Designing a nanobody against BrxF

The target is BrxF, a BREX-3 system P-loop-containing protein from Methylophaga sp.

Target sequence: MSVLISQPKNIKKELIKSLESGSLRASNLILLAVKETEYQLLATQDNSNNIINLSKDIAGKLLGMSNKERKDNVPKLLASLVEECEGICWLNRIALLFEESLEIDPLKLLKKAARKKPLVVFWSGDIDAFSLSYSKPGRPDYKSYNLSELQDVQVITTYIQGVNE

Starting nanobody, numbered sequentially along the chain: EVQLAESGGGLVEPGGSLRLSCAASGRTSSIFSMGWGRQAPGKQRELVATIKSSGSTNYVDSVKGRFTISRDNAKNTVYLQMNSLKPEDTAVYYCNAIVRRNNYFRYISWGQGTQVTVSS

Computed backbone of the complex, before any changes:
């Protein structure tokens, strides 16, 4: 289990260290709970061709699919996009994965997609000292993960709700 | 490394009180903040209260006025005084500490949890 709280100026250093050690895990998944501008800077400095906007990049392929077809194909489409990356794969706009109609666990899917290649994901949801969450309780797209129980995932964050000033 | 051990949980009637303790051991001088969270059956784990080394505290709205977090620096222990307990406070309560590793990085350590049951 690994949750690192970093100052913005040190994110790149910690990311590189985490990527170098990732081969020792079953999954090379890194979640960046940082400002979007910080994520974008890191991704474009590395390789702009390996940036995946998930919602945008698969929208056309989902046209006309039923919910069942989307459930079967979204994981395959994500895996295909990750396969095409040359080196580190940078993923954002993952809201689609949290849609109730897909009936998938977004974190399990992301870990699976990161098994063969490093996958760095911009996390636009919330983080506090106990949980990583998307959306709000009671909403159909809500998901929450206990930080203490995460396996094969590195979380790097610049903030912790309820602790930061 | 910092290790955390919770105690003080138990069964209490609605309106009653309990005091939870979280004893920290190891590299305790590096602790930046400590806090409490809880997880009710079938629900997500949620933050309850935090206390920084400066003494500054924060609470989730549902416990304000009923719960008080405090610390004893000599014992490296934080407490959660829980008054006016309600059945919806029933949960496993977990301690956490945010720990400075060096000048650049912090990490989070969690305890194993202690059960609080509020039942009529």
């Amino acid at each position: 289990m690994s949750v690192l709280i970093s100052q913005p100026k040190n994110i790149k250093k910690e990311l590189i260290k985490s990527l170098e050690s990732g081969s020792l895990r079953a999954s090379n998944l890194i979640l960046l709970a940082v400002k979007e501008t910080e994520y974008q800077l890191l991704a474009t400095q590395d390789n702009s061709n390996n940036i995946i906007n998930l919602s945008k990049d698969i929208a056309g392929k989902l046209l006309g699919m039923s919910n069942k077809e989307r459930k079967d194909n979204v994981p395959k489409l994500l895996a295909s996009l990750v396969e095409e990356c040359e080196g580190i794969c940078w993923l954002n706009r993952i809201a689609l994965l949290f849609e109730e109609s897909l009936e998938i666990d977004p974190l399990k899917l992301l870990k699976k997609a990161a098994r063969k290649k490093p996958l760095v994901v911009f996390w636009s949801g919330d983080i506090d000292a106990f949980s990583l969450s998307y959306s709000k309780p009671g909403r159909p797209d809500y998901k929450s993960y206990n930080l203490s129980e995460l396996q094969d995932v590195q979380v790097i964050t610049t903030y912790i709700q309820g602790v930061n000033e | 490394e910092v290790q955390l051990a919770e105690s003080g949980g138990g069964l209490v009637e609605p309106g009653g009180s309990l005091r939870l303790s979280c004893a920290a051991s190891g590299r305790t001088s590096s602790i930046f903040s400590m806090g409490w969270g809880r997880q009710a059956p079938g629900k997500q784990r949620e933050l309850v209260a935090t206390i920084k080394s400066s003494g500054s505290t924060n609470y989730v709205d549902s416990v304000k006025g009923r719960f008080t977090i405090s610390r004893d620096n000599a014992k490296n222990t934080v407490y959660l005084q829980m008054n006016s307990l309600k059945p919806e406070d029933t949960a496993v309560y977990y301690c956490n500490a945010i720990v400075r590793r060096n000048n650049y990085f912090r990490y989070i350590s969690w305890g194993q949890g202690t059960q609080v049951t509020v039942s009529s």

All structures and outcomes here come from computation, not from experiment.

Is a nanobody variant with Phe32 to Met, Asn103 to Asp and Tyr104 to Phe predicted to bind more tightly than the starting baseline? No, predicted binding is far weaker. In the baseline, Phe32 of CDR1 rests against target Val163, Tyr104 of CDR3 meets target Asn10, and the binder's Asn103 has no lasting partner. The variant removes a ring and a hydroxyl and adds a negative charge. It cannot be placed reliably on the target, and no single swap can be blamed.

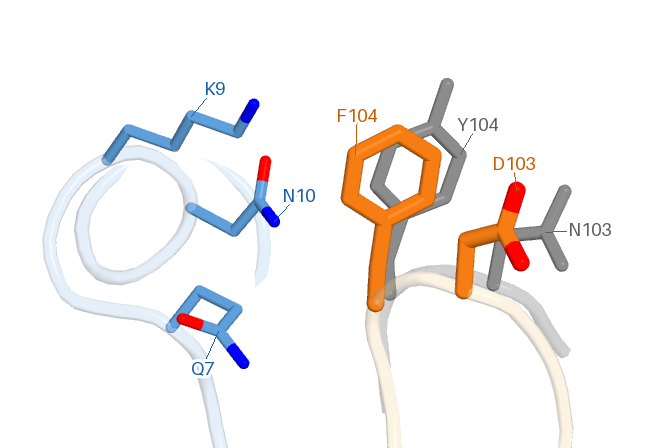
Tyr104 to Phe and Asn103 to Asp near target Gln7, Lys9 and Asn10, with old side chains in gray, new ones in orange and target residues in blue. Throughout, dashed lines are the polar contacts of just the one model drawn; a bond that most other predictions lack is treated as absent in the text.

If a variant with Ser33 to Trp, Thr50 to Asn and Asn58 to Tyr were built, would it be expected to beat the baseline? Probably not; it would fall short. Ser33 of CDR1 only grazes target Val163, while Thr50 and Asn58 of CDR2 hydrogen-bond to the backbone of target Gly162. Larger side chains might disturb this arrangement, but the variant's position is too uncertain to tell.

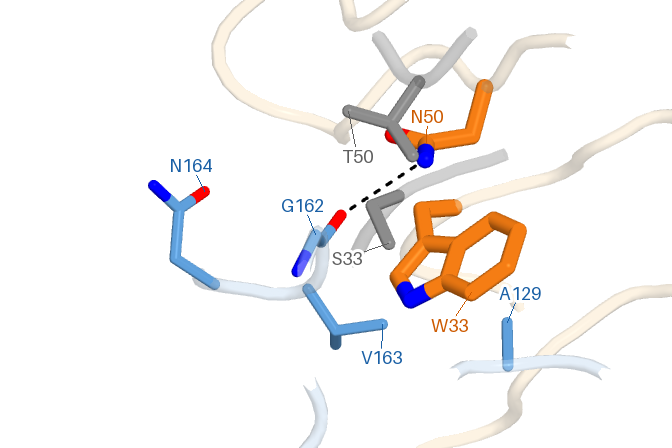
Ser33 to Trp and Thr50 to Asn, with target Ala129, Gly162, Val163 and Asn164.

Does Gly35 to Ile make the binder less effective in the predictions? Yes, much less effective. Gly35 of CDR1 lies just within reach of target Phe130, a ring surrounded by several binder side chains. With isoleucine, no dependable binding arrangement emerges. Glycine probably leaves room that the ring needs.

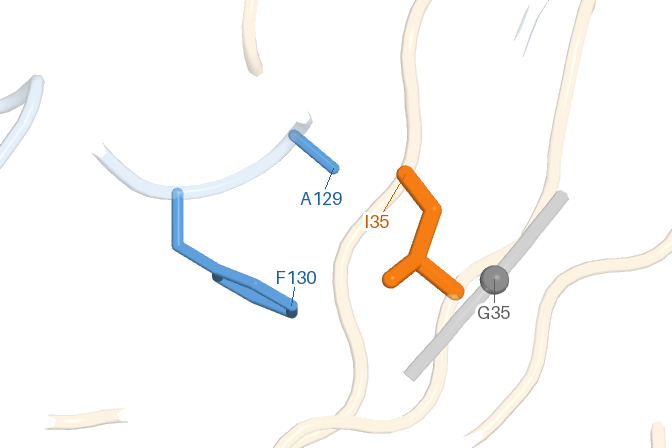
Gly35 to Ile, with target Ala129 and Phe130.

Would Ile108 to Phe count as an affinity-maturing swap? No, it sharply erodes predicted affinity. Ile108 of CDR3 lies against Val3 and Ile5 on a target strand. Phenylalanine is also hydrophobic, yet the variant finds no convincing fit, which suggests that its broad, rigid ring is the wrong shape here.

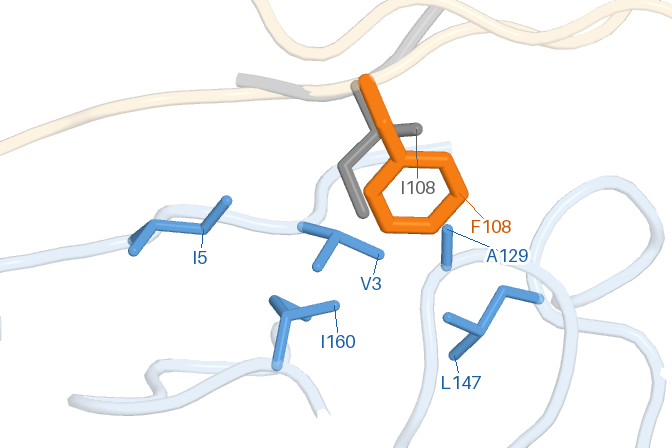
Ile108 to Phe, overlaid on the earlier design's pose, with target Val3, Ile5, Ala129, Leu147 and Ile160.

Is the Ser33 to Pro variant predicted to bind more tightly than the baseline? Yes, it binds more tightly in the model. Where serine skimmed target Val163, proline sits against target Glu165. The binder's Ser53 gains backbone and side-chain hydrogen bonds to that glutamate, and its Ile108 reaches target Ile160. Proline restricts the backbone and may steady CDR1 for these contacts. This variant becomes the baseline.

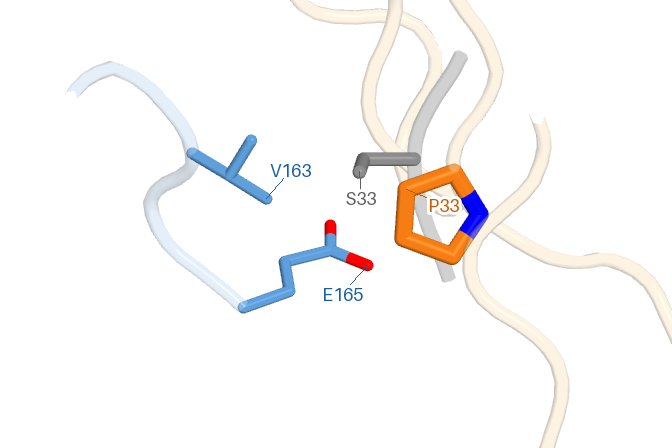
Ser33 to Pro, with target Val163 and Glu165.

Would a variant with Pro33 to Asp, Thr50 to His and Lys52 to Tyr be expected to outdo this baseline? Probably not; it would fall far short. Binder Pro33 and Lys52 both contact target Glu165, with the lysine also touching Asn164, and binder Thr50 brushes target Gly162. The variant has no reliable placement. Adding a negative charge and removing a positive one beside a glutamate is a plausible cause, though the swaps are not separated here.

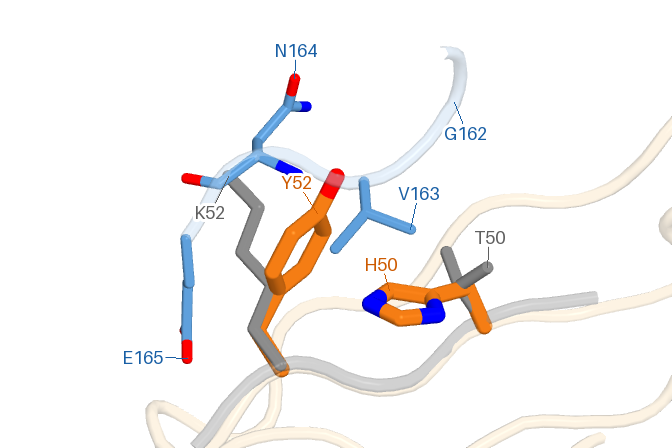
Lys52 to Tyr and Thr50 to His, overlaid on the earlier design's pose, with target Gly162, Val163, Asn164 and Glu165.

Does Arg106 to Leu leave the binder less effective in the model? Yes, far less effective. Arg106 of CDR3 lies against target Ile5, pairs with it backbone to backbone, and hydrogen-bonds to the backbone of target Glu165. Leucine could in principle keep the pairing, yet the variant cannot be positioned with confidence. The old contacts do not fully explain so large a loss.

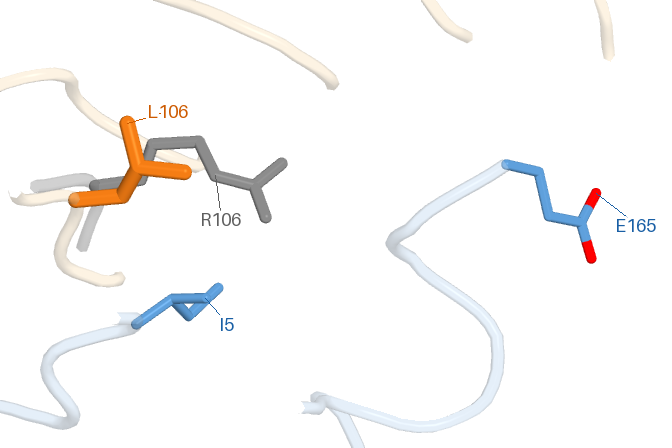
Arg106 to Leu, with target Ile5 and Glu165.

Would Phe105 to Thr be considered affinity-maturing? Yes, predicted affinity rises greatly. Phe105 of CDR3 leans on Glu14 in a target helix. Threonine keeps that contact, adds target Leu4, and hydrogen-bonds to target Asn10 and Glu14. Nearby, binder Arg101 reaches target Leu4, and binder Tyr104 forms a backbone-to-backbone hydrogen bond with target Gln7. The smaller, branched side chain probably lets the loop settle along the target. This variant is the new baseline.

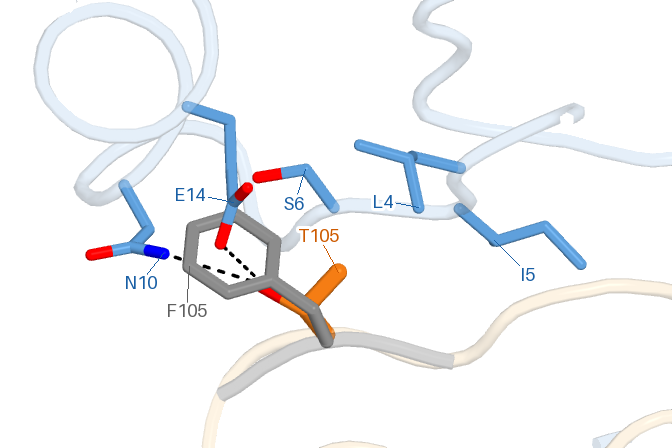
Phe105 to Thr, with target Leu4, Ile5, Ser6, Asn10 and Glu14.

Does the Ser54 to Arg variant have tighter predicted binding than the baseline? No, it is essentially unchanged. Ser54 of CDR2 makes only glancing contact with target Glu165, and arginine finds no steady partner. An opposite charge nearby does not guarantee a salt bridge. The serine stays.

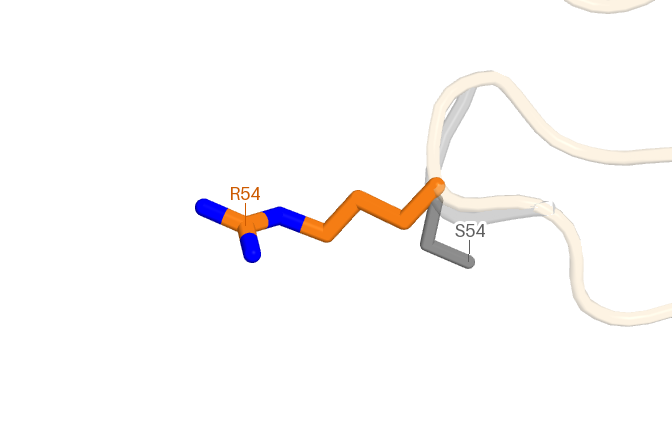
Ser54 to Arg, with no target residue near enough to draw.

If built, would a variant with Pro33 to Ser, Tyr104 to Asn and Arg106 to Ser be expected to beat the baseline? Most likely, yes. The restored Ser33 trades target Glu165 for Val163. Asn104 gives up tyrosine's contact with target Lys9 but keeps Asn10 and the backbone bond to Gln7. Ser106 loses arginine's bond to target Glu165 while preserving both the contact and the backbone pairing with Ile5. These CDR3 positions thus seem to work largely through their main chain.

Elsewhere, binder Thr50 and Lys52 regain hydrogen bonds to the backbone of target Gly162 and Val163, and framework Leu47 meets target Asp128. Binder Ser53 releases target Glu165, and binder Gln39 releases target Asn146. No one swap can take the credit, and all three carry forward into the new baseline.

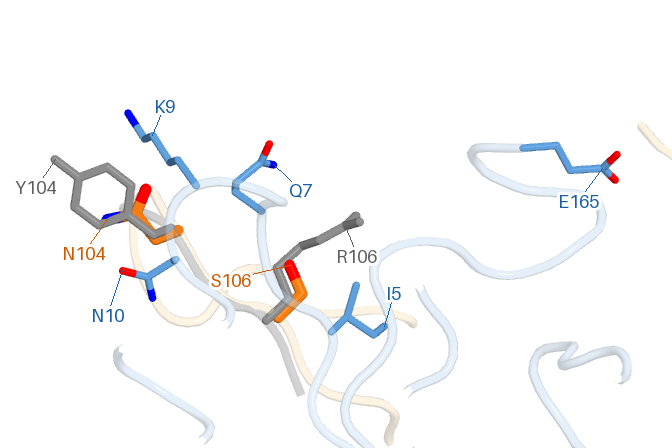
Tyr104 to Asn and Arg106 to Ser, with target Ile5, Gln7, Lys9, Asn10 and Glu165.

Does Thr105 to Ile reduce the binder's predicted effectiveness? No, it is about equally effective. In this baseline, threonine touches target Leu4 and Glu14. Isoleucine touches Ser6 and Glu14, and binder Arg101 loses its salt bridge to Glu14. Both side chains are compact and branch next to the backbone, so shape may matter more here than a hydroxyl. Threonine is retained.

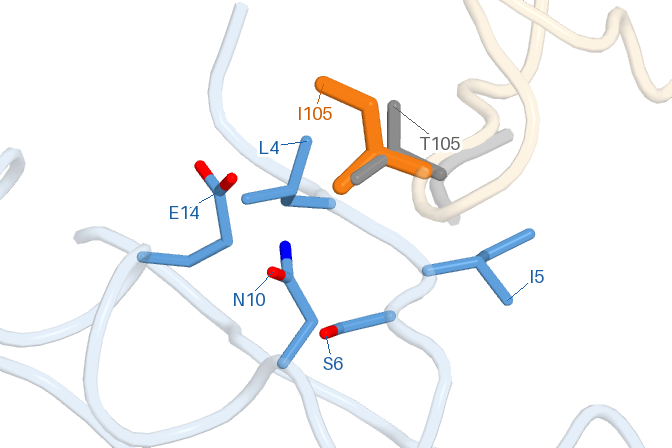
Thr105 to Ile, with target Leu4, Ile5, Ser6, Asn10 and Glu14.

Would Asn58 to Arg mature the binder's affinity? No, predicted affinity stays flat. The binder's Asn58 now only skims target Gly162. The longer arginine makes fuller contact with it, apparently to no benefit, and the baseline stands.

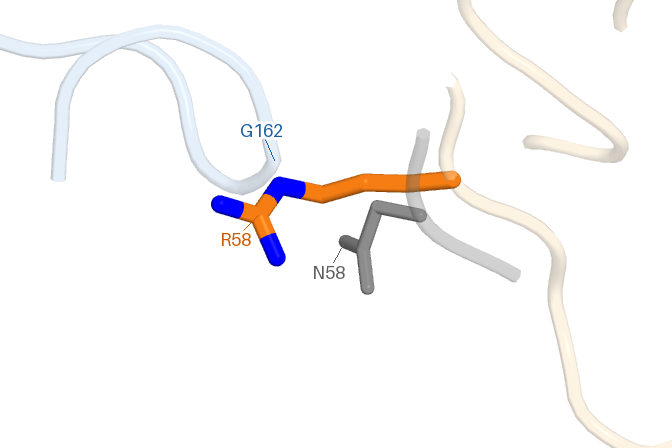
Asn58 to Arg, with target Gly162.

Is the Lys52 to Arg variant modelled as a tighter binder than the baseline? No, predicted binding is about the same. Lysine touches target Val163 and hydrogen-bonds to its backbone. Arginine touches Val163 and Glu165 and bonds to the Gly162 backbone instead, while binder Thr50 loses its own bond there. This looks like an even exchange between two flexible, positive side chains. Lysine remains.

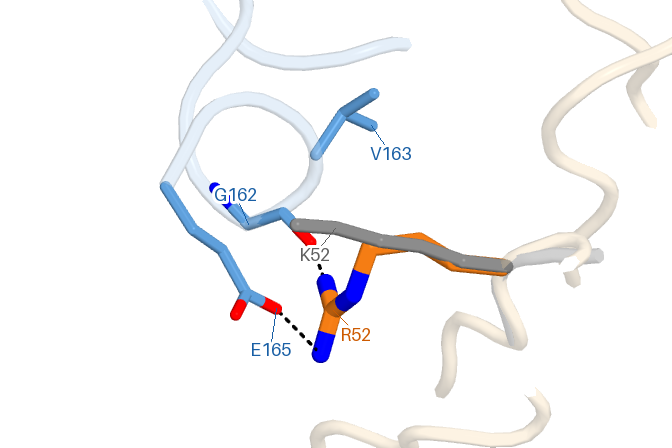
Lys52 to Arg, with target Gly162, Val163 and Glu165.

Would a variant with Asn58 to Lys, Ile98 to Phe and Arg101 to Phe be expected to surpass the baseline? Probably not; it would trail by a wide margin. Lys58 gains a salt bridge to target Glu165. In CDR3, Phe98 keeps isoleucine's contacts with target Ile5, Ile160 and Val163 and adds Ala129, while Phe101 gives up the salt bridge to target Glu14 and finds no replacement. Binder Thr50 and Leu47 lose their contacts with target Gly162 and Asp128, although new hydrogen bonds appear elsewhere. A ring at 98 may crowd the hydrophobic patch, but the contacts single out no culprit.

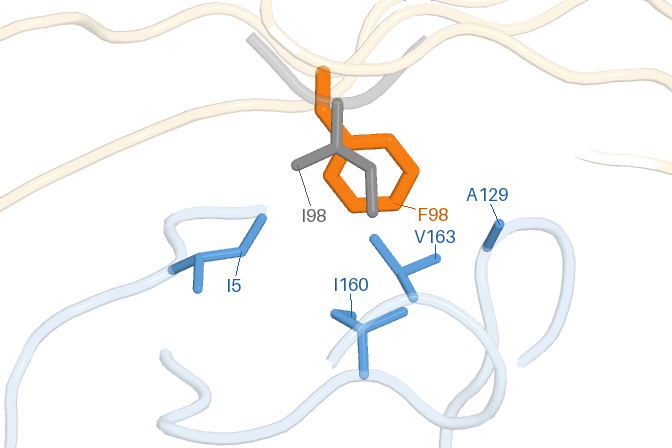
Ile98 to Phe, with target Ile5, Ala129, Ile160 and Val163.

Does Lys52 to Tyr on its own make the binder less effective in the predictions? Yes, much less effective. Tyrosine exchanges lysine's bond to the target Val163 backbone for one to Gly162, and touches Val163 and Glu165. Binder Leu47 and Thr105 lose target Asp128 and Leu4, while binder Gln39 and Ile108 gain target Asn146 and Val3. Arginine makes the same local contacts as tyrosine without a penalty, so the position probably needs positive charge or flexibility.

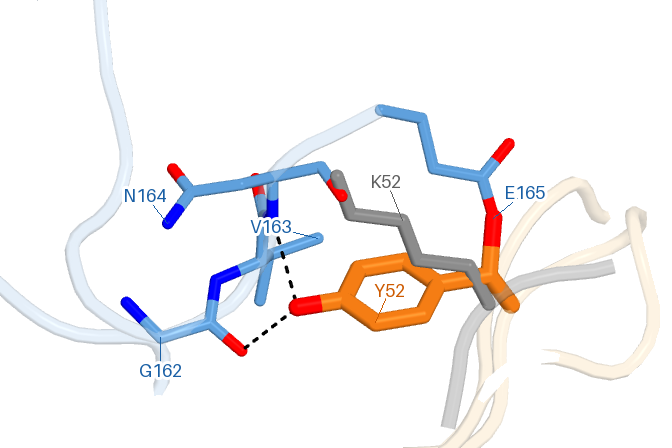
Lys52 to Tyr, with target Gly162, Val163, Asn164 and Glu165.

Would Asn58 to Tyr, Arg101 to Gln and Asn104 to Lys together be affinity-maturing? No, computed affinity stays level. Tyr58 contacts target Gly162 more fully than asparagine does. Gln101 drops the salt bridge to target Glu14 and only brushes Leu4. Lys104 keeps target Asn10 and the backbone bond to Gln7, now also resting against Gln7, and the backbone of binder Asn103 bonds to that residue too. The salt bridge appears dispensable, or its loss is offset. The baseline is kept.

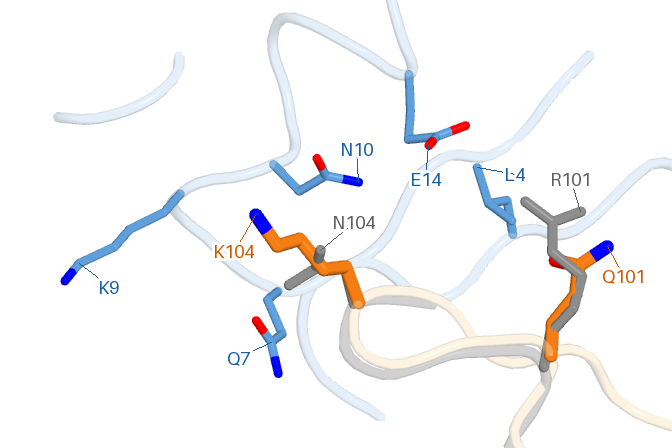
Asn104 to Lys and Arg101 to Gln, with target Leu4, Gln7, Lys9, Asn10 and Glu14.

The best design overall differs from the start by Tyr104 to Asn, Phe105 to Thr and Arg106 to Ser. Its interface is confidently modelled, and its predicted binding is far better.

Final nanobody: EVQLAESGGGLVEPGGSLRLSCAASGRTSSIFSMGWGRQAPGKQRELVATIKSSGSTNYVDSVKGRFTISRDNAKNTVYLQMNSLKPEDTAVYYCNAIVRRNNNTSYISWGQGTQVTVSS

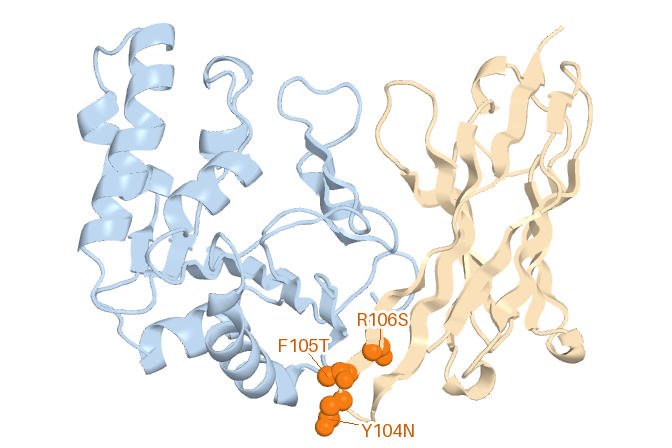
The final complex, with the target in pale blue, the binder in pale orange and the side chains that differ from the start as orange spheres.

Against BrxF, the predictions favor a CDR3 whose backbone pairs with target Ile5 and Gln7 through positions 106 and 104. Serine at 106 and asparagine at 104 serve well, with compact threonine or isoleucine at 105 facing target Glu14. They also favor keeping binder Ile98 and Ile108 against the hydrophobic patch around target Ile5.

Target Phe130 is the other anchor, enclosed by binder Arg45, Leu47, Tyr94, Asn96 and Trp110, with Gly35 apparently leaving it room. Arg45 also forms a salt bridge with target Glu149. These side chains around the ring are never varied, so their importance is inferred from contacts. In CDR2, the predictions favor lysine or arginine at 52, hydrogen-bonded to the target backbone at Val163 or Gly162, while arginine at 54 or 58 adds nothing. They argue against isoleucine at 35, leucine at 106, and aromatic rings at 52, 105 and 108.